# Mutating a minibinder against a Veillonella Panacea domain protein

The target was the antitoxin SocA-like Panacea domain-containing protein from Veillonella.

Target sequence: MAKAIDVAKFFIEIVANSPNEDAITNLRLNKLLYFAQAGSVSSLGYTLIEEDFEAWDLGPVVKSVYKTFKEYGRNGIVNQSFDRQALTKDEQLYLLDILRKYSTMSTSSLVNKSHEKGTPWYEVYYSTEDKIIPKHRITEYYGHIETVDKFTLPFTEKDFVGTRDESNHLVLPQEYDYAE

Starting binder sequence: VRRGERPLHTVLFRANGHLITAEIFREGDRLAVLLSVDEGRPLRLPEPIAEEVIAIARRVLRRR

Co-folded model of the target and the binder:
């Protein structure tokens, strides 16, 4: 298992250094952590995040991560780097696929997805005084529904199909054409 | 954070029914990789994942 703060710093660093992305907010960060937890047993074979999620008004939150970045308010979080030693290569690949899968969803869409009737958040928020969402409820509920395909990597040189020139045109390699 | 510059190389792979685009940039003394799947947003790869992609790209580009 990994610490939530190390997973959080991974998301912050990747988003901050990727084009066409606003810096990640504390709210969006906690939703991405939740869905990374949700898919982890199916994709990695184990529960990824060691801290519990709490059922807050705007969805699941890891309290320690929220507190760490509270000073940013509603602003994007900047100047964070993840510890390369704290996450395995397989965990990093998995987290890249989480970012890719959810990259087209707004923060409000992620909140709404976590709020759907019958979800672990919904059960805890409306049914108990304790705000802790049990880890097994998250991974069992989502394990068959929210799987993430691991196709970002690995790929090999066998999968190579070409390059693009300065004009953004596809350029087939001469070896590729000749070998056919 | 925005790059604004053109990549040194853009290398294309087809795997698992997807078109994967790796754009390789110079950042000082080092190389950086942005990866996108189909029409998806590019994501900056961390080390050592970026290093693996660069090694693959060098092999396929060297054959020219």

All structures and binding outcomes described here were predicted by computer rather than measured.

## Step 1: R41E/L43F

Both mutations fell in a binder loop, where R41 only grazed target N20 and L43 had no consistent partner. The double mutant was a far poorer predicted binder, so the starting design remained the template.

The mutant could not be placed reliably on the target, leaving no contacts to interpret. Either the charge reversal or the added aromatic bulk could have been responsible.

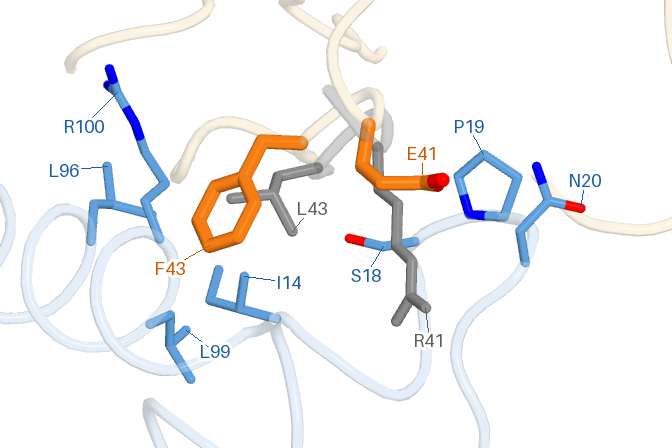
R41E/L43F near target I14, P19, N20, L96 and R100, with old side chains in gray, new ones in orange and target residues in blue. The close-ups each come from a single predicted structure, whose polar contacts are dashed; a bond that most other predictions lack is treated as absent in the text.

## Step 2: I49Y

I49, in the binder's helix, rested against target L96. With tyrosine there, the modelled interaction got weaker, and the mutation was dropped.

Y49 reached target L93 and F151 as well as L96, and binder L12 picked up target L170. These added contacts do not explain the loss, though a large ring with a polar hydroxyl may suit this hydrophobic patch less well than isoleucine.

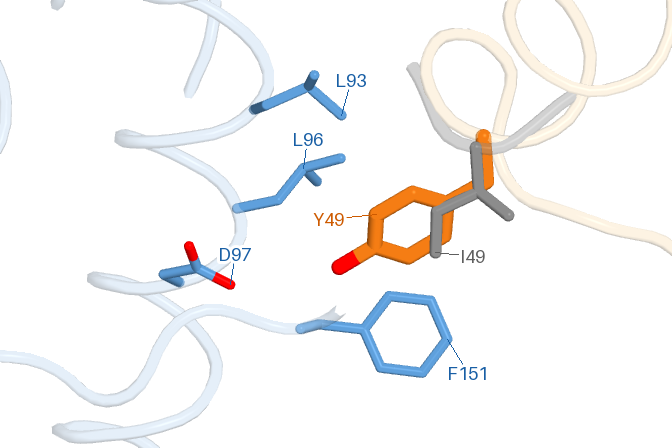
I49Y among target L93, L96, D97 and F151, with the old binder overlaid on the new pose.

## Step 3: V53Y

One helical turn along, binder V53 lay against target L153 and F155. Replacing it with tyrosine was predicted to boost binding, and this design became the template.

Y53 kept only F155 in this model. Binder A15 lost target D159, binder L35 lost target F155, and binder R63 lost its salt bridge to target E157. Aromatic packing may have helped, but the contacts offer no clear explanation for the gain.

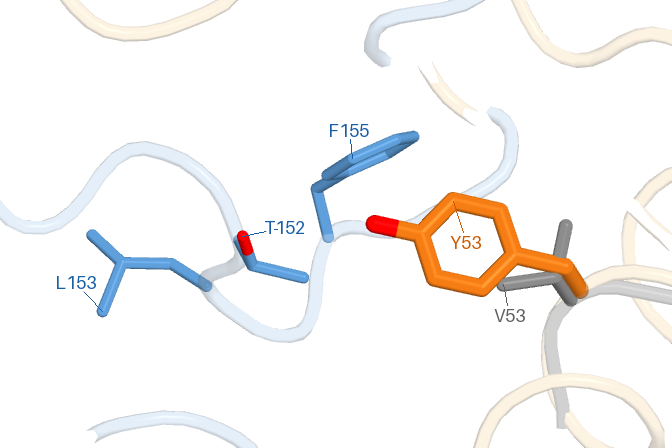
V53Y beside target T152, L153 and F155.

## Step 4: R14H/E52Y

R14, in the binder's first strand, was hydrogen bonded backbone to backbone with target D159, while helix residue E52 formed a salt bridge with target K89. Mutating both left predicted binding about the same, and the template was kept.

H14 preserved the backbone bond and touched target V161. Y52 exchanged the salt bridge for packing against target P154 and F155 and a hydrogen bond to the F155 backbone. Binder A15 also gained contact with F155. The gains and losses may have cancelled.

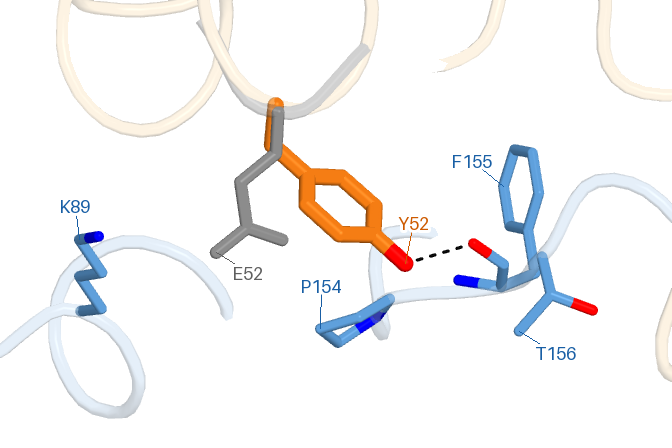
E52Y with target K89, P154, F155 and T156.

## Step 5: L12I

Binder L12 paired its backbone with target V161 and G162 and leaned on G162 and R164. The isoleucine version was expected to bind about equally well and was not adopted.

I12 retained the pairing and extended its packing to target V161 and T163. The main chain probably does the essential work here, and either isomer can supply it.

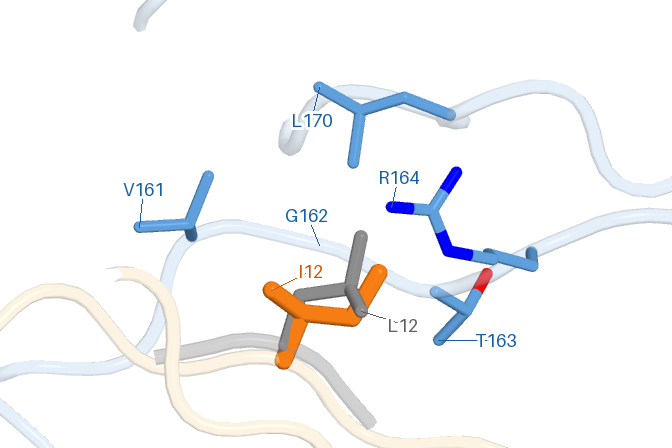
L12I alongside target V161, G162, T163, R164 and L170.

## Step 6: R6T

R6, in a loop near the binder's N terminus, brushed target E166. Threonine made no real difference to the modelled interaction, so arginine stayed.

T6 had no persistent contact with the target, suggesting that the glancing contact had contributed little despite the opposite charges.

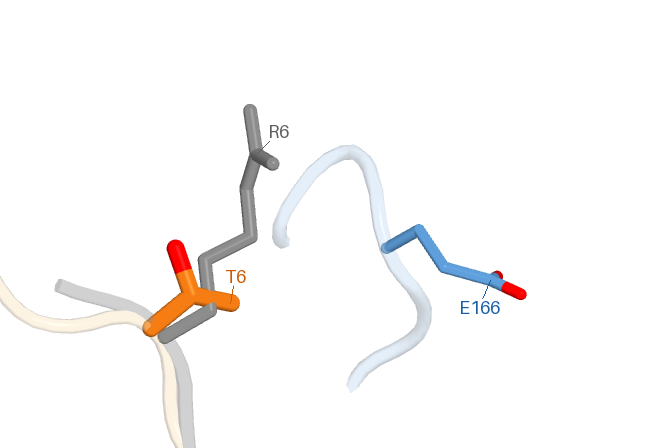
R6T near target E166.

## Step 7: R63N

R63, at the end of the binder's helix, had no stable target contact in the template. Asparagine gave a comparable predicted binder and was not carried forward.

N63 found no partner either, although binder P48 now touched target R84. Position 63 appeared dispensable in this background.

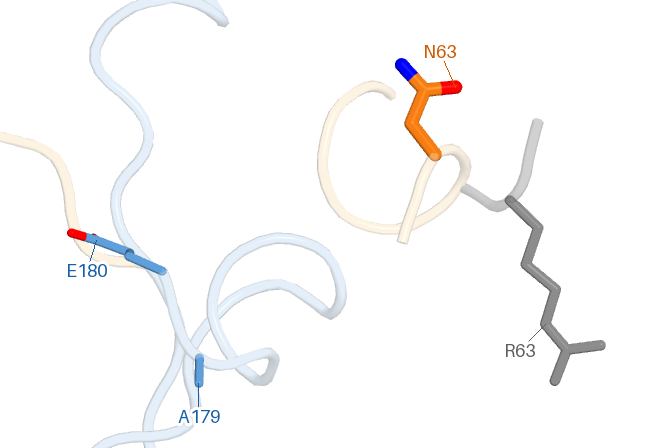
R63N with target A179 and E180.

## Step 8: R44Y

Binder loop residue R44 lay against target N17 and hydrogen bonded through its backbone to target S18. The tyrosine mutant was expected to be a stronger binder and took over as the template.

Y44 kept both interactions and added packing against target I14. Nearby, binder L43 let go of I14, while binder L45 gained target L96. The ring likely covers the hydrophobic I14 surface better than a flexible, charged arginine does.

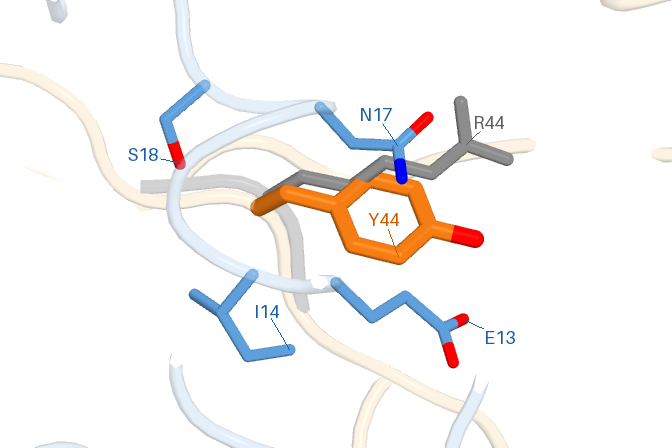
R44Y next to target E13, I14, N17 and S18.

## Step 9: I20F/R41K

I20, in the binder's second strand, touched target F155, and binder R41 now formed a salt bridge with target E21. Together the mutations left the modelled interaction essentially unchanged, and neither was kept.

F20 spread across target F151, P154 and F155, while K41 maintained the salt bridge. Lysine seemingly substituted for arginine, and the wider aromatic contact brought no evident benefit in this pair.

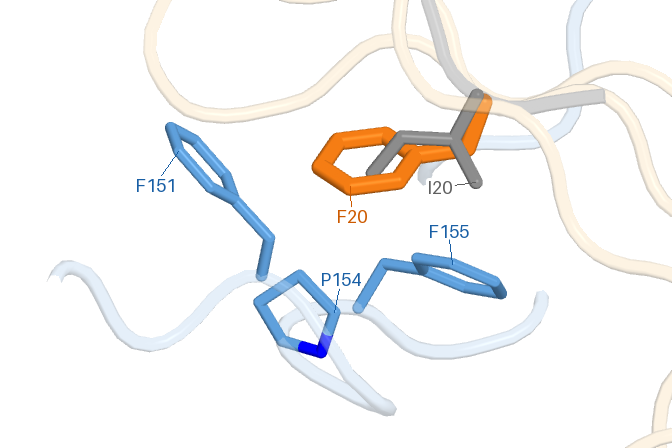
I20F with target F151, P154 and F155.

## Step 10: V11L

V11, in the binder's first strand, sat against target F160. Leucine was predicted neither to boost nor to diminish binding, so the template stood.

L11 met the same ring, which apparently accepts either aliphatic side chain.

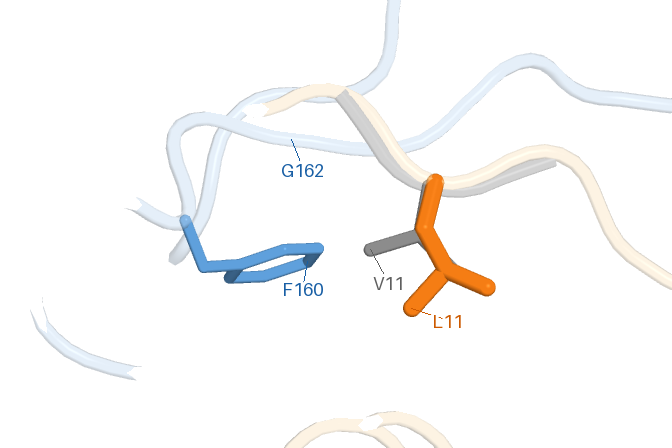
V11L beside target F160 and G162.

## Step 11: I56Y

Binder helix residue I56 contacted target T156 and E157. With tyrosine, predicted binding stayed roughly level, and isoleucine was retained.

Y56 added target F155 and hydrogen bonded to the backbone of T156 and E157. Elsewhere, binder L12 gained target V161, and binder R6 lost a hydrogen bond to the target E166 backbone. The new polar bonds may only have repaid the cost of displacing water.

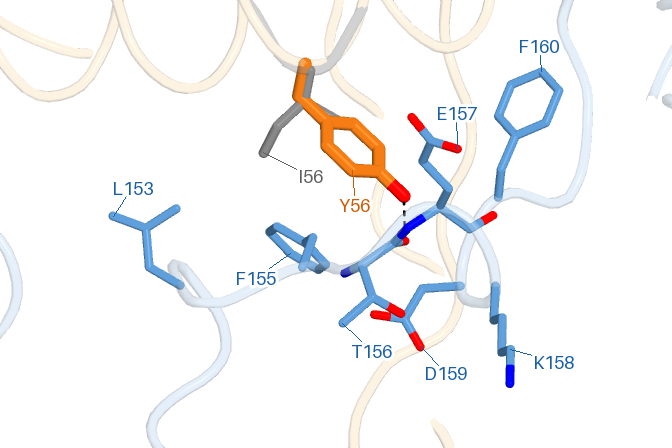
I56Y near target F155, T156, E157 and F160.

## Step 12: L35V/L61T

L35, in the binder's third strand, rested on target T152, while helix residue L61 skimmed target T163. The double mutant was a similar predicted binder and was set aside.

V35 made only slight contact with target R100, T61 still skimmed T163, and binder Y53 picked up T152. Neither leucine seemed central to the interface.

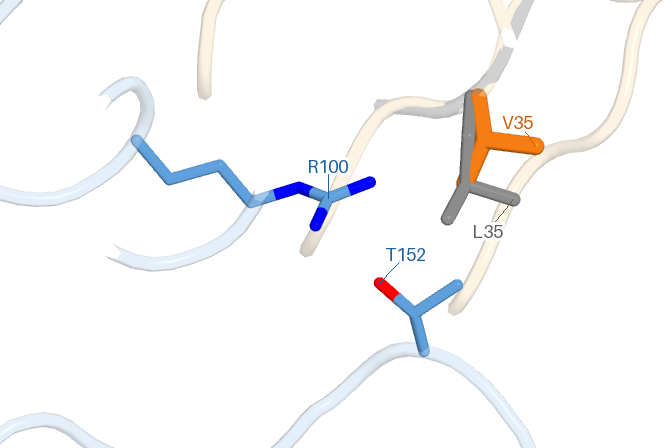
L35V with target R100 and T152.

## Step 13: V1N/Y53I

Binder V1 lightly touched target N20. In this template, binder Y53 lay against target L153 and F155 and hydrogen bonded to the L153 backbone. The modelled interaction was about as strong after both mutations, and the template did not change.

N1 contacted target P19, I53 kept the packing without the hydrogen bond, and binder L43 lost target L99. Unless N1 compensated, tyrosine was probably not essential at position 53.

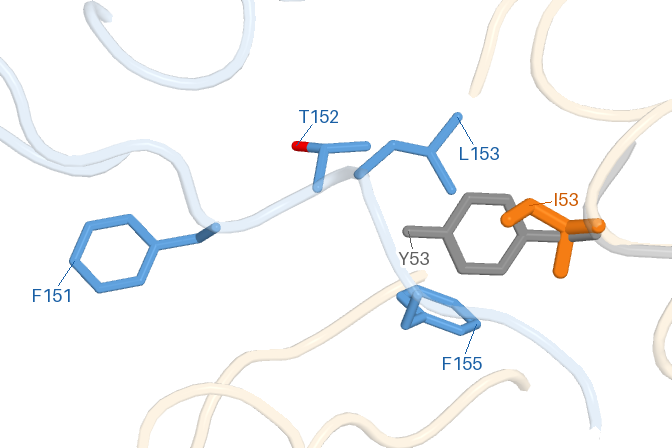
Y53I among target F151, T152, L153 and F155.

## Step 14: Y44E

Binder Y44 covered target I14 and N17, with its backbone bonded to target S18. Glutamate was predicted to diminish binding, so tyrosine stayed.

E44 held on to N17 and S18 but lost I14. Arginine had lacked the same contact, so the tyrosine's advantage over both charged residues likely came from hydrophobic packing.

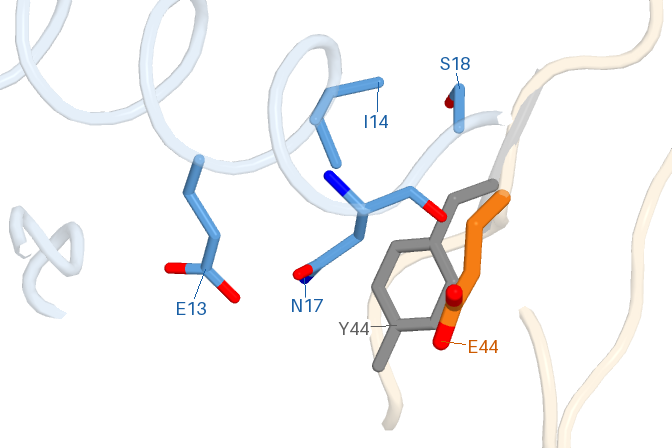
Y44E next to target E13, I14, N17 and S18.

## Step 15: V11L/Y53V

Binder V11 touched target F160, while binder Y53 contacted target L153 and F155 and bonded to the L153 backbone. Combining leucine at 11 with the original valine at 53 gave a better predicted binder, which became the template.

L11 stayed on F160, and V53 touched only L153. Binder A15 gained target D159 and binder I20 gained target P154, while binder R30 came near the like-charged target R84. Binder H18, L35 and V37 lost target F151, T152 and R100, respectively.

V11L alone had been neutral on the same template, which points to the reversion or its combination with L11. Yet tyrosine had beaten valine in step 3, before Y44 arrived. The preference at 53 probably depends on the rest of the binder, in a way these contacts do not explain.

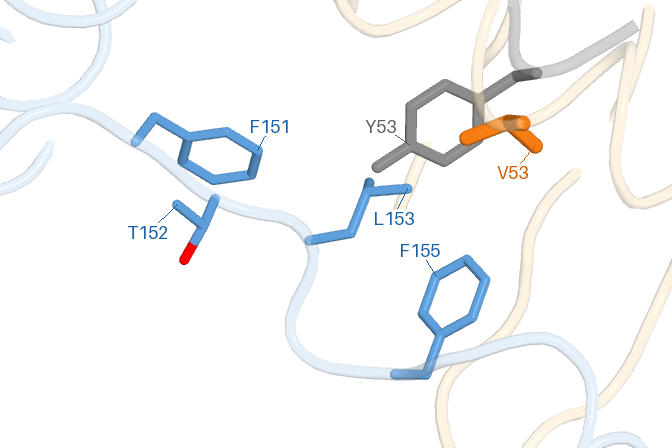
Y53V among target F151, T152, L153 and F155.

## The resulting design: V11L/R44Y

The best design overall came from step 15: VRRGERPLHTLLFRANGHLITAEIFREGDRLAVLLSVDEGRPLYLPEPIAEEVIAIARRVLRRR

It differed from the start only by V11L/R44Y and was expected to be a much stronger binder, with a confidently modelled interface.

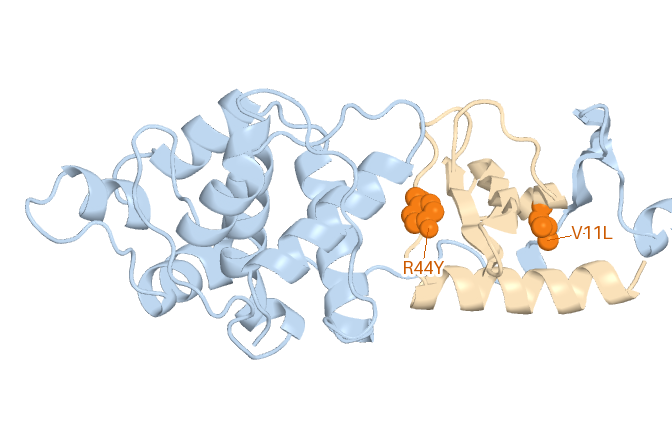
The whole final complex, with the target in pale blue, the binder in pale orange and the V11L/R44Y side chains as orange spheres.

## What this target wants from a binder

The predictions favored a binder strand whose residues 10, 12 and 14 pair with the target backbone between D159 and R164. Hydrophobic side chains back this up: binder L11, F13 and V60 meet target F160, while binder F13, A15, I20 and L35 gather around target F155.

The clearest side-chain preference was for tyrosine at binder position 44, against target I14 and N17. Isoleucine was favored at binder position 49, facing target L93, F151 and L153, while position 53 took hydrophobic residues whose best size varied with context. Binder R41, E47, E52 and R59 supplied complementary charges for target E21, R84, K89 and E157, respectively, though none was tested alone.

The predictions argued against a charged residue at 44, tyrosine at 49 and the R41E/L43F combination. They also gave no reason to add rings merely for extra contacts, since designs with aromatics at binder positions 20, 52 or 56 touched more of the target without improving predicted binding.